# Side-chain swaps in a minibinder against a peptidase C39-like protein

The target was a peptidase C39-like domain-containing protein from Intrasporangiaceae.

Target sequence: MAAPFRLVAGDHAPVQQTSTTCGSASLTIARMLANPAFAQWIRDGIRKDARDGDVPDAGTEAQRFAAYEQVVASRTNALVGAGRHLQLPWPRALGTPPWGALNELEYGATDPQADYDVTWFRHRGRVGLEHTYAALRARVRPGRPALLYVGNAWSPRHVVLVMPPTGEQELDVYEPSVGRVVDLPQHAFVERRLAVAGWDVPWAAVWADPHP

Starting binder: MKLSDQIAMFFASHGGSPEEFRSIVDEVVEFLRRRMPGFGDDEREEIRREIDALREALEKVERRYYDR

Predicted complex (target, then binder):
């Protein structure tokens, strides 16, 4: 019986393998949060259920995580993605496209009733971003993880995982470039002054519909 | 948001010139065309829409660049 995987400030988490795998790393952590048996396999190498991808059981947690990142990148960027759904293929050197991440989350979520969507909010004003931040808090649950694309004024550059809220605190994100949980303060989000791996502008989320 | 808008915006994160974007679009279109015969009618129609979205995105990027 696998215990739920938790990731909080101060914990060590796996780090993205390359500069282009931040989305794949975030999606792998999302799957670990949603699936205790998968998380156990990443951490311990012990697999009790059906296989997912062609990754060896042997090695270290870091090695299994890095190998699974490649499985995820292959799915999110291919023509035939998670669940055999067609999607626009995208060069892996250009990162994880939101449409591929959407399919990966649809298949990786533990809540079969969750409907995932991509929402772009770069151009929203202060009030719109306040509503967007509140929506992130409301939508992100254990079993309903969300990705957040961040960047500069001109383009999205990085992908992080929005962590399930732990009480009344402001949101946190898993930041794959350093393998840590870091703050996502509301005021910084609304004012486009984030400090997420050096990126300041929120661009888009891949997240679940808040109602079944 | 239309797929072509998403493509254009996501490309900007790696954005070099419109020439670089054209090269990427051509490569992906070629890949899609080579795979299309292996699918049924519904899937081929979806792939056609993807090709159209790539071309539309390319036009958007080129128009903004050369209209200055």
């Amino acid at each position: 019986m696998a215990a739920p995987f938790r990731l909080v400030a101060g914990d060590h988490a796996p780090v993205q393998q390359t500069s282009t795998t931040c989305g794949s790393a975030s999606l792998t952590i999302a799957r670990m949060l949603a699936n205790p048996a998968f998380a156990q396999w990443i951490r311990d190498g012990i697999r009790k259920d059906a296989r997912d991808g062609d990754v060896p059981d042997a090695g270290t947690e870091a090695q299994r995580f890095a190998a699974y990142e490649q499985v995820v990148a292959s799915r999110t960027n291919a023509l035939v993605g998670a669940g055999r759904h067609l999607q626009l293929p995208w060069p892996r050197a250009l990162g994880t496209p939101p449409w591929g991440a959407l399919n990966e989350l649809e298949y990786g979520a533990t809540d079969p009733q969750a409907d995932y969507d991509v929402t772009w909010f770069r151009h929203r004003g202060r009030v719109g971003l306040e509503h967007t931040y509140a929506a992130l808090r409301a939508r992100v649950r254990p079993g309903r993880p969300a990705l957040l694309y961040v960047g500069n004024a001109w383009s999205p550059r990085h992908v992080v995982l929005v962590m399930p809220p732990t009480g009344e605190q402001e949101l946190d994100v898993y930041e794959p470039s350093v393998g840590r949980v870091v703050d996502l303060p509301q005021h910084a989000f609304v004012e486009r002054r984030l400090a997420v791996a050096g990126w300041d502008v929120p661009w888009a989320a891949v997240w679940a519909d808040p109602h079944p | 948001m239309k797929l072509s808008d998403q493509i254009a915006m996501f490309f900007a994160s790696h954005g070099g010139s419109p020439e670089e974007f054209r090269s990427i679009v051509d490569e992906v279109v070629e890949f899609l065309r080579r795979r299309m015969p292996g699918f049924g009618d519904d899937e081929r129609e979806e792939i056609r829409r993807e090709i159209d979205a790539l071309r539309e995105a390319l036009e958007k990027v080129e128009r903004r660049y050369y209209d200055r």

All structures and effects described here were computed, and none was confirmed by experiment.

## I7W and F10H

The first variant changed two residues in the binder's first helix. Ile7 had touched the target's Leu88, Trp90 and Trp99, while Phe10 lay against its Trp90, Tyr149 and the stretch from Gly95 to Pro98.

The predicted effect was strongly negative, and the starting design remained the baseline, the best design so far. No reliable complex emerged. Tryptophan may have crowded the site, or histidine may have been too polar for it.

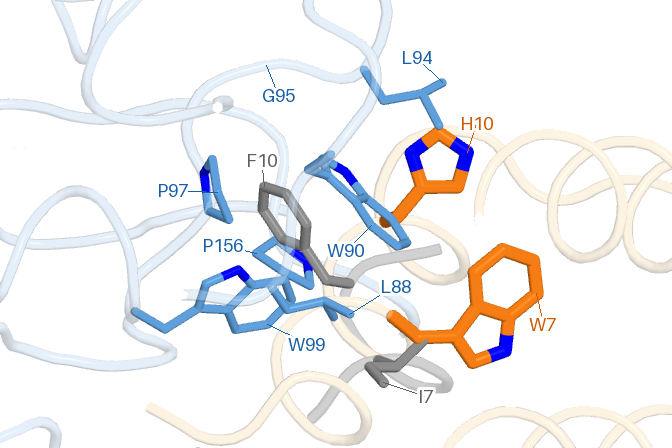
I7W and F10H laid onto the baseline's pose near target Leu88, Trp90 and Trp99, with old side chains gray, new ones orange and target residues blue. Each close-up shows one of several predicted models, with close polar atoms joined by dashes; only those that persist from model to model count as bonds in the text.

## F11I

Phe11, in the binder's first helix, only grazed the target's Trp90. Replacing it with isoleucine gave a far poorer predicted binder with no dependable placement. So light a contact does not explain the loss, though the ring may have supported the binder's own fold.

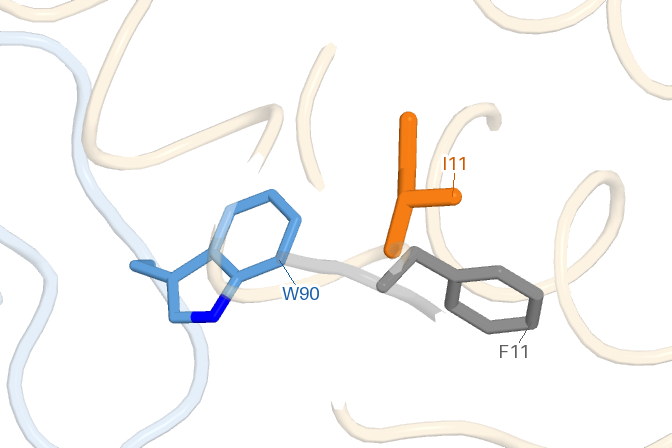
F11I laid onto the baseline's pose beside target Trp90.

## F10Y

This swap added a hydroxyl to the binder's Phe10, the ring lying against target Trp90, Tyr149 and Gly95 to Pro98. The predicted effect was strongly negative. The binder's position became uncertain, leaving no contacts to show why the hydroxyl was unwelcome in this sequence.

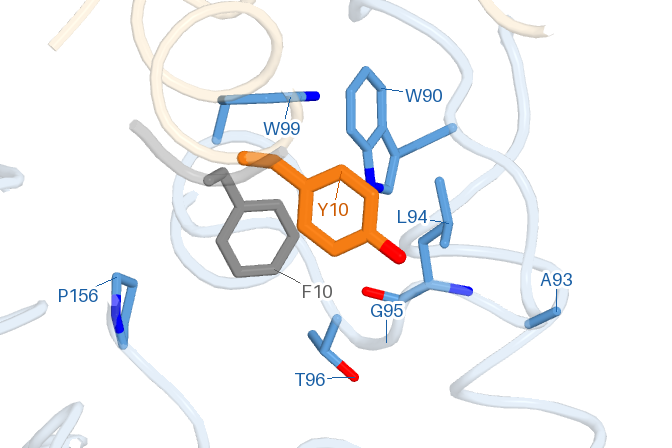
F10Y laid onto the baseline's pose near target Trp90, Leu94 and Thr96.

## Q6M and M9Q

In the binder's first helix, Gln6 touched target Trp99 and hydrogen-bonded to Trp120, while Met9 rested against Trp120 and Trp203. Exchanging their side chains made a much poorer predicted binder, without a trustworthy complex. Methionine cannot reproduce glutamine's hydrogen bonding, and glutamine may suit the tryptophans near position 9 less well, but neither swap was tested alone.

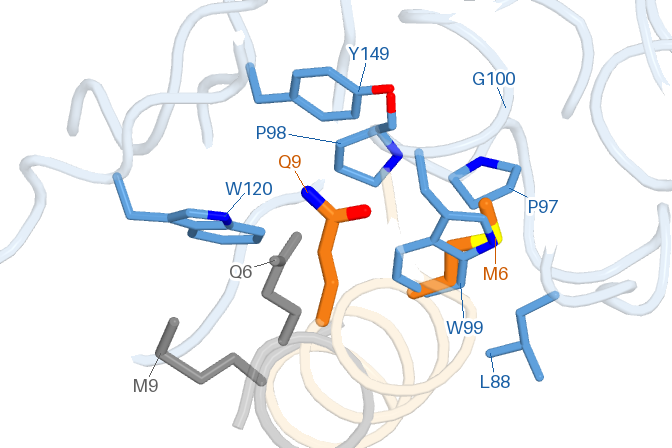
Q6M and M9Q laid onto the baseline's pose near target Trp99 and Trp120.

## S13T and L32F

The binder's Ser13 touched target Pro156 and hydrogen-bonded through its backbone to Arg157. Leu32, in the second helix, met target Leu79 and Pro89. Enlarging both had a strongly negative predicted effect. No convincing arrangement was found, perhaps because one site or both lacked room.

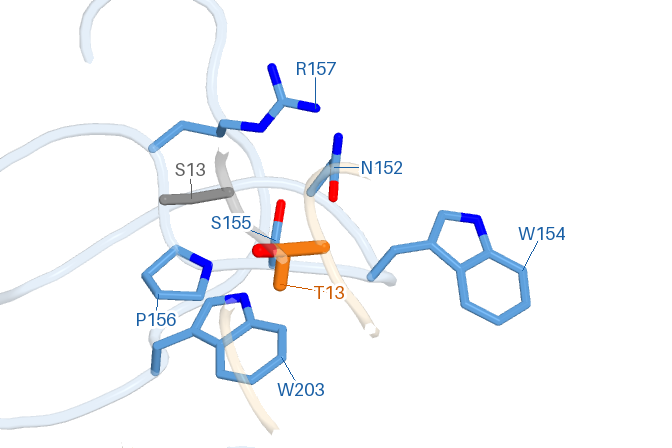
S13T laid onto the baseline's pose near target Ser155, Pro156 and Arg157.

## L54A

Leu54, in the binder's third helix, rested on the target's Leu88. With alanine there, the variant was a far poorer predicted binder and could not be placed reliably. A methyl group probably fell short of Leu88, and may also have left a cavity between the binder's helices.

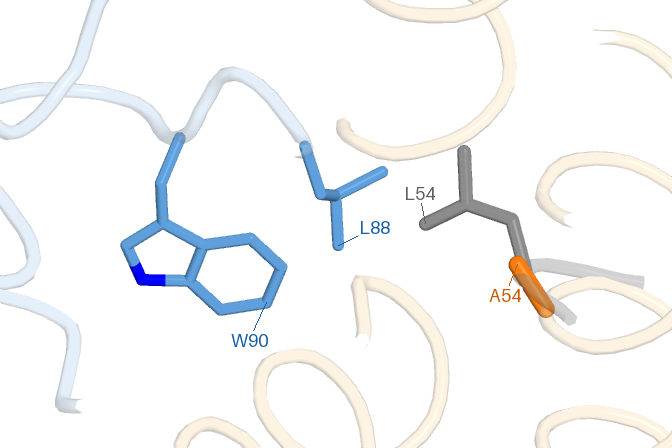
L54A laid onto the baseline's pose near target Leu88 and Trp90.

## H14F and E46D

The binder's His14 touched target Leu94 and hydrogen-bonded to its backbone, while Glu46, in the third helix, lay against target Leu86. The two swaps had a large negative predicted effect and left the complex unresolved. Phenylalanine cannot make that hydrogen bond and aspartate has less reach than glutamate, so either could have contributed.

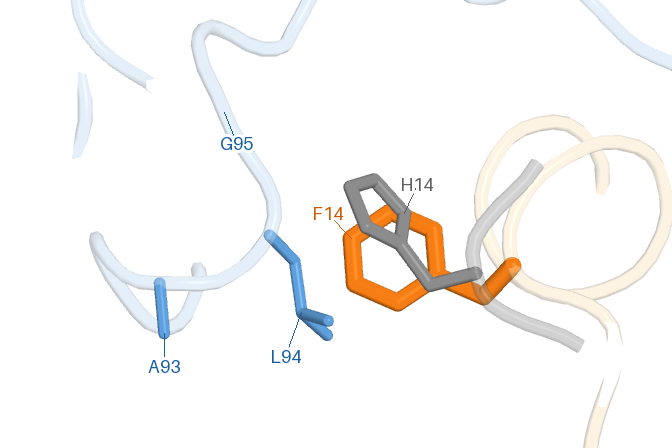
H14F laid onto the baseline's pose near target Ala93, Leu94 and Gly95.

## F10Y and E50L

Tyrosine again replaced the binder's Phe10 beside target Trp90 and Gly95 to Pro98. It was paired with a swap at Glu50, a third-helix residue that touched target Leu88 and hydrogen-bonded to its backbone.

This variant was a better predicted binder and became the baseline. Tyr10 hydrogen-bonded to the backbone of target Leu94 and Thr96, while Leu50 met Gln87 and Leu88. Since F10Y alone had fared badly, E50L made the difference in the tyrosine-bearing sequence. Removing a charge beside nonpolar Leu88 may have settled the binder where the hydroxyl could find partners.

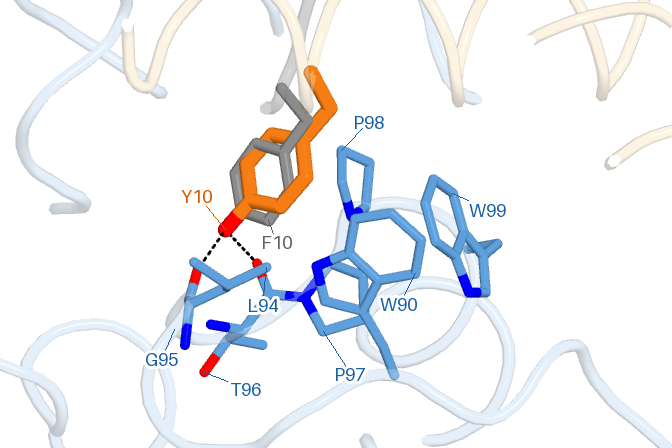
F10Y near target Trp90, Leu94, Thr96 and Pro97.

## F31L and L50V

Phe31, in the binder's second helix, touched target Leu79 and Pro89, and Leu50 touched Gln87 and Leu88. Shrinking both produced a much poorer predicted binder with no credible placement. Both replacements were still hydrophobic, which suggests that reach or shape mattered at one or both sites.

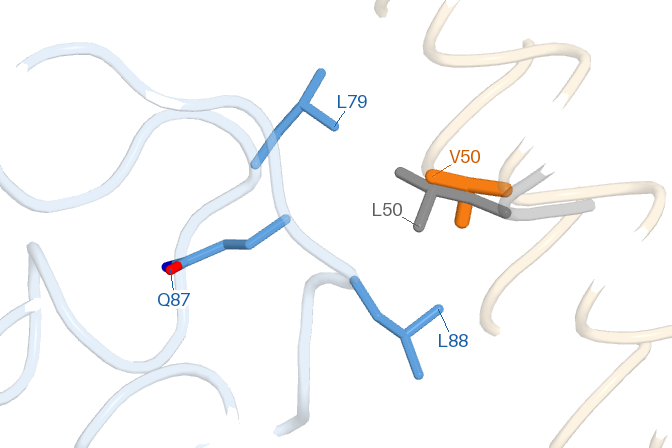
L50V laid onto the baseline's pose near target Leu79, Gln87 and Leu88.

## Q6L and F39M

The binder's Gln6 lay against target Trp99, Val118 and Trp120, and its loop residue Phe39 against Leu79 and Leu86. The predicted effect of swapping both was roughly neutral, so the baseline stayed.

Leu6 kept the same neighbors, suggesting that a polar group was not essential there, while Met39 only brushed Leu79. Elsewhere, binder Ser13 gained target Trp120 and Trp203, and binder Ile24 gained Trp90. Binder Met1 lost Trp120 and His14 lost Leu94, so gains and losses may have cancelled.

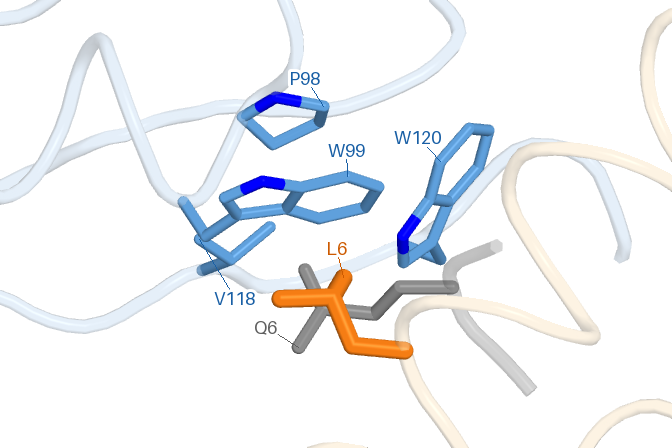
Q6L near target Trp99, Val118 and Trp120.

## V28L

Val28, in the binder's second helix, touched the target's Pro89. Leucine there had a positive predicted effect and was carried forward. It reached Trp90 as well as Pro89, and binder Phe39 gained a contact with target Val80. The longer side chain probably filled space against this nonpolar loop, and leucine also suits a helix better than valine.

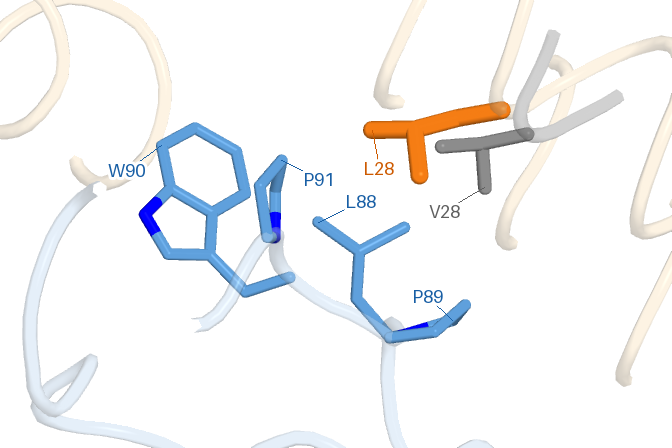
V28L near target Pro89, Trp90 and Pro91.

## Q6D and L50F

The binder's Gln6 touched target Trp99 and hydrogen-bonded to Trp120, while Leu50 met Gln87 and Leu88. The variant with both swaps was a far poorer predicted binder.

Asp6 now lay by target Leu79, and Phe50 by Trp90 and Pro91, indicating that the binder had shifted. Binder Met9 also lost Trp203, and Phe39 lost Val80. A charge among tryptophans or extra bulk beside Leu88 could have displaced it.

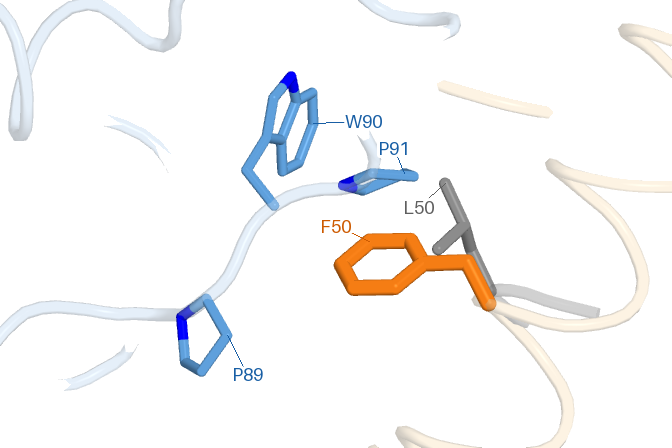
L50F near target Pro89, Trp90 and Pro91, with the baseline laid onto the variant's pose.

## F31Y and L32M

In the baseline's second helix, Phe31 touched target Pro89, and Leu32 touched Leu79 and Pro89. Swapping both gave a better predicted binder, which became the new baseline.

Tyr31 extended to Leu79, Met32 added Leu88, and binder Gln6 picked up target Val118. A retained ring and a flexible neighbor may have covered this hydrophobic patch more fully, although their contributions could not be separated.

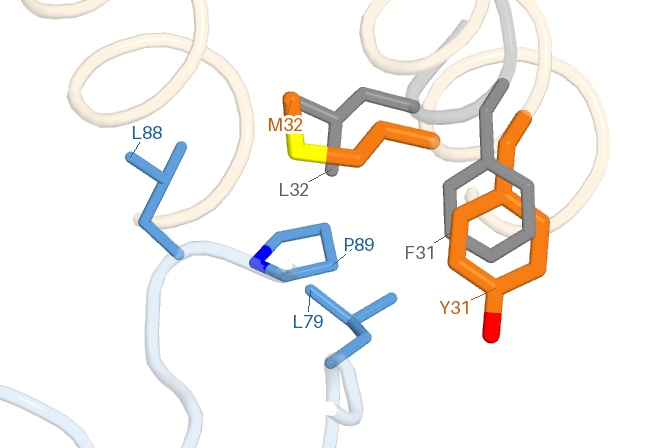
F31Y and L32M near target Leu79, Leu88 and Pro89.

## Y31K and M32L

The binder's Tyr31 and Met32 both touched target Leu79 and Pro89, with Met32 also reaching Leu88. The predicted effect of replacing them was negative, and the baseline held.

Lys31 made no lasting contact with the target, Leu32 no longer reached Leu88, and binder Leu28 lost target Pro91. Charged lysine probably suited this patch poorly, but the return to leucine may also have cost something.

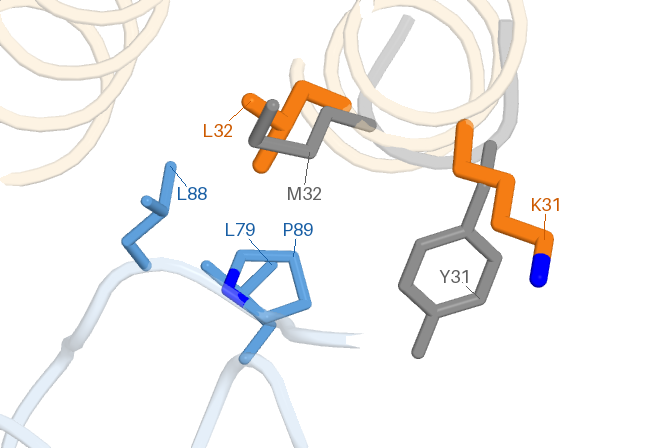
Y31K and M32L near target Leu79, Leu88 and Pro89.

## I7A

Ile7, in the binder's first helix, touched target Leu88, Trp90 and Trp99. Trimming it to alanine made a better predicted binder, and the swap was kept.

Ala7 still met both tryptophans, while binder Leu3 took up contact with Leu88. Tyr10 lost its hydrogen bond to the Leu94 backbone. A small, helix-favoring residue may have let the helix sit more comfortably, consistent with the poor showing of the variant containing I7W.

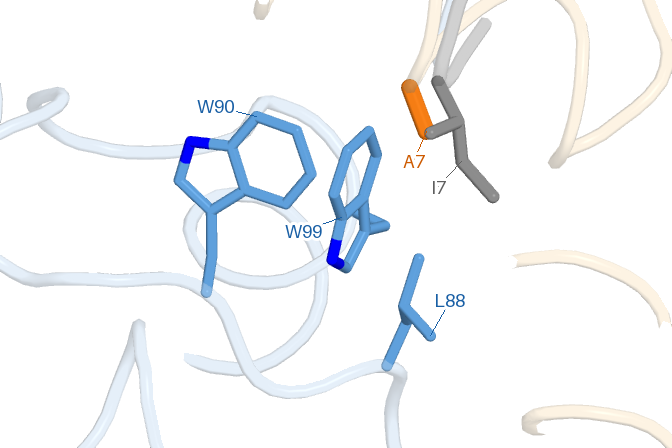
I7A near target Leu88, Trp90 and Trp99.

## The final design

The best design carried I7A, F10Y, V28L, F31Y, L32M and E50L. It was a far better predicted binder than the starting design, with a confidently modelled interface.

Final binder: MKLSDQAAMYFASHGGSPEEFRSIVDELVEYMRRRMPGFGDDEREEIRRLIDALREALEKVERRYYDR

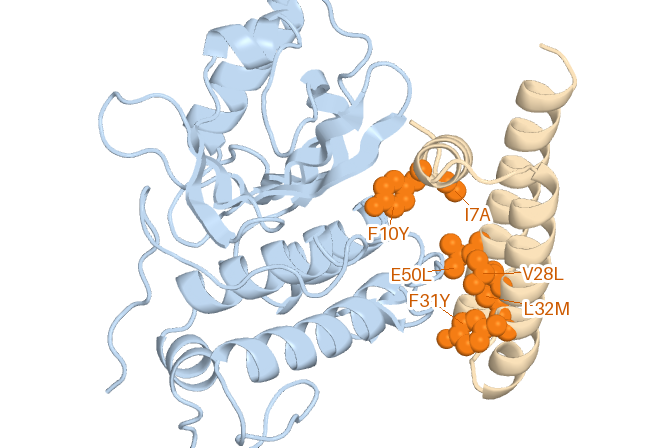
The whole final complex, with the target pale blue, the binder pale orange and side chains differing from the start shown as orange spheres.

## What this target wants from a binder

The predictions favored close-fitting, largely hydrophobic coverage of the target from Leu79 to Trp99. On the binder's first helix, that meant a small residue at position 7, phenylalanine at 11 and tyrosine at 10, hydrogen-bonded to the target's Thr96 backbone. Tyrosine was favored only once Leu50 was present. Binder Gln6 and Met9 covered target Trp120, while Ser13 and His14 supplied hydrogen bonds around target Pro156 and Leu94.

On the second helix, the predictions favored leucine at 28 and the Tyr31 and Met32 pair against target Pro89 and Leu79. On the third, they favored leucines at 50 and 54 against target Leu88.

They disfavored isoleucine at binder position 11 and alanine at 54. Less certainly, because these swaps came in pairs, they argued against charge at 6 or 31, extra bulk at 7 or 13, an aromatic ring at 32, loss of hydrogen bonding at 14, and either a smaller or a larger residue than leucine at 50.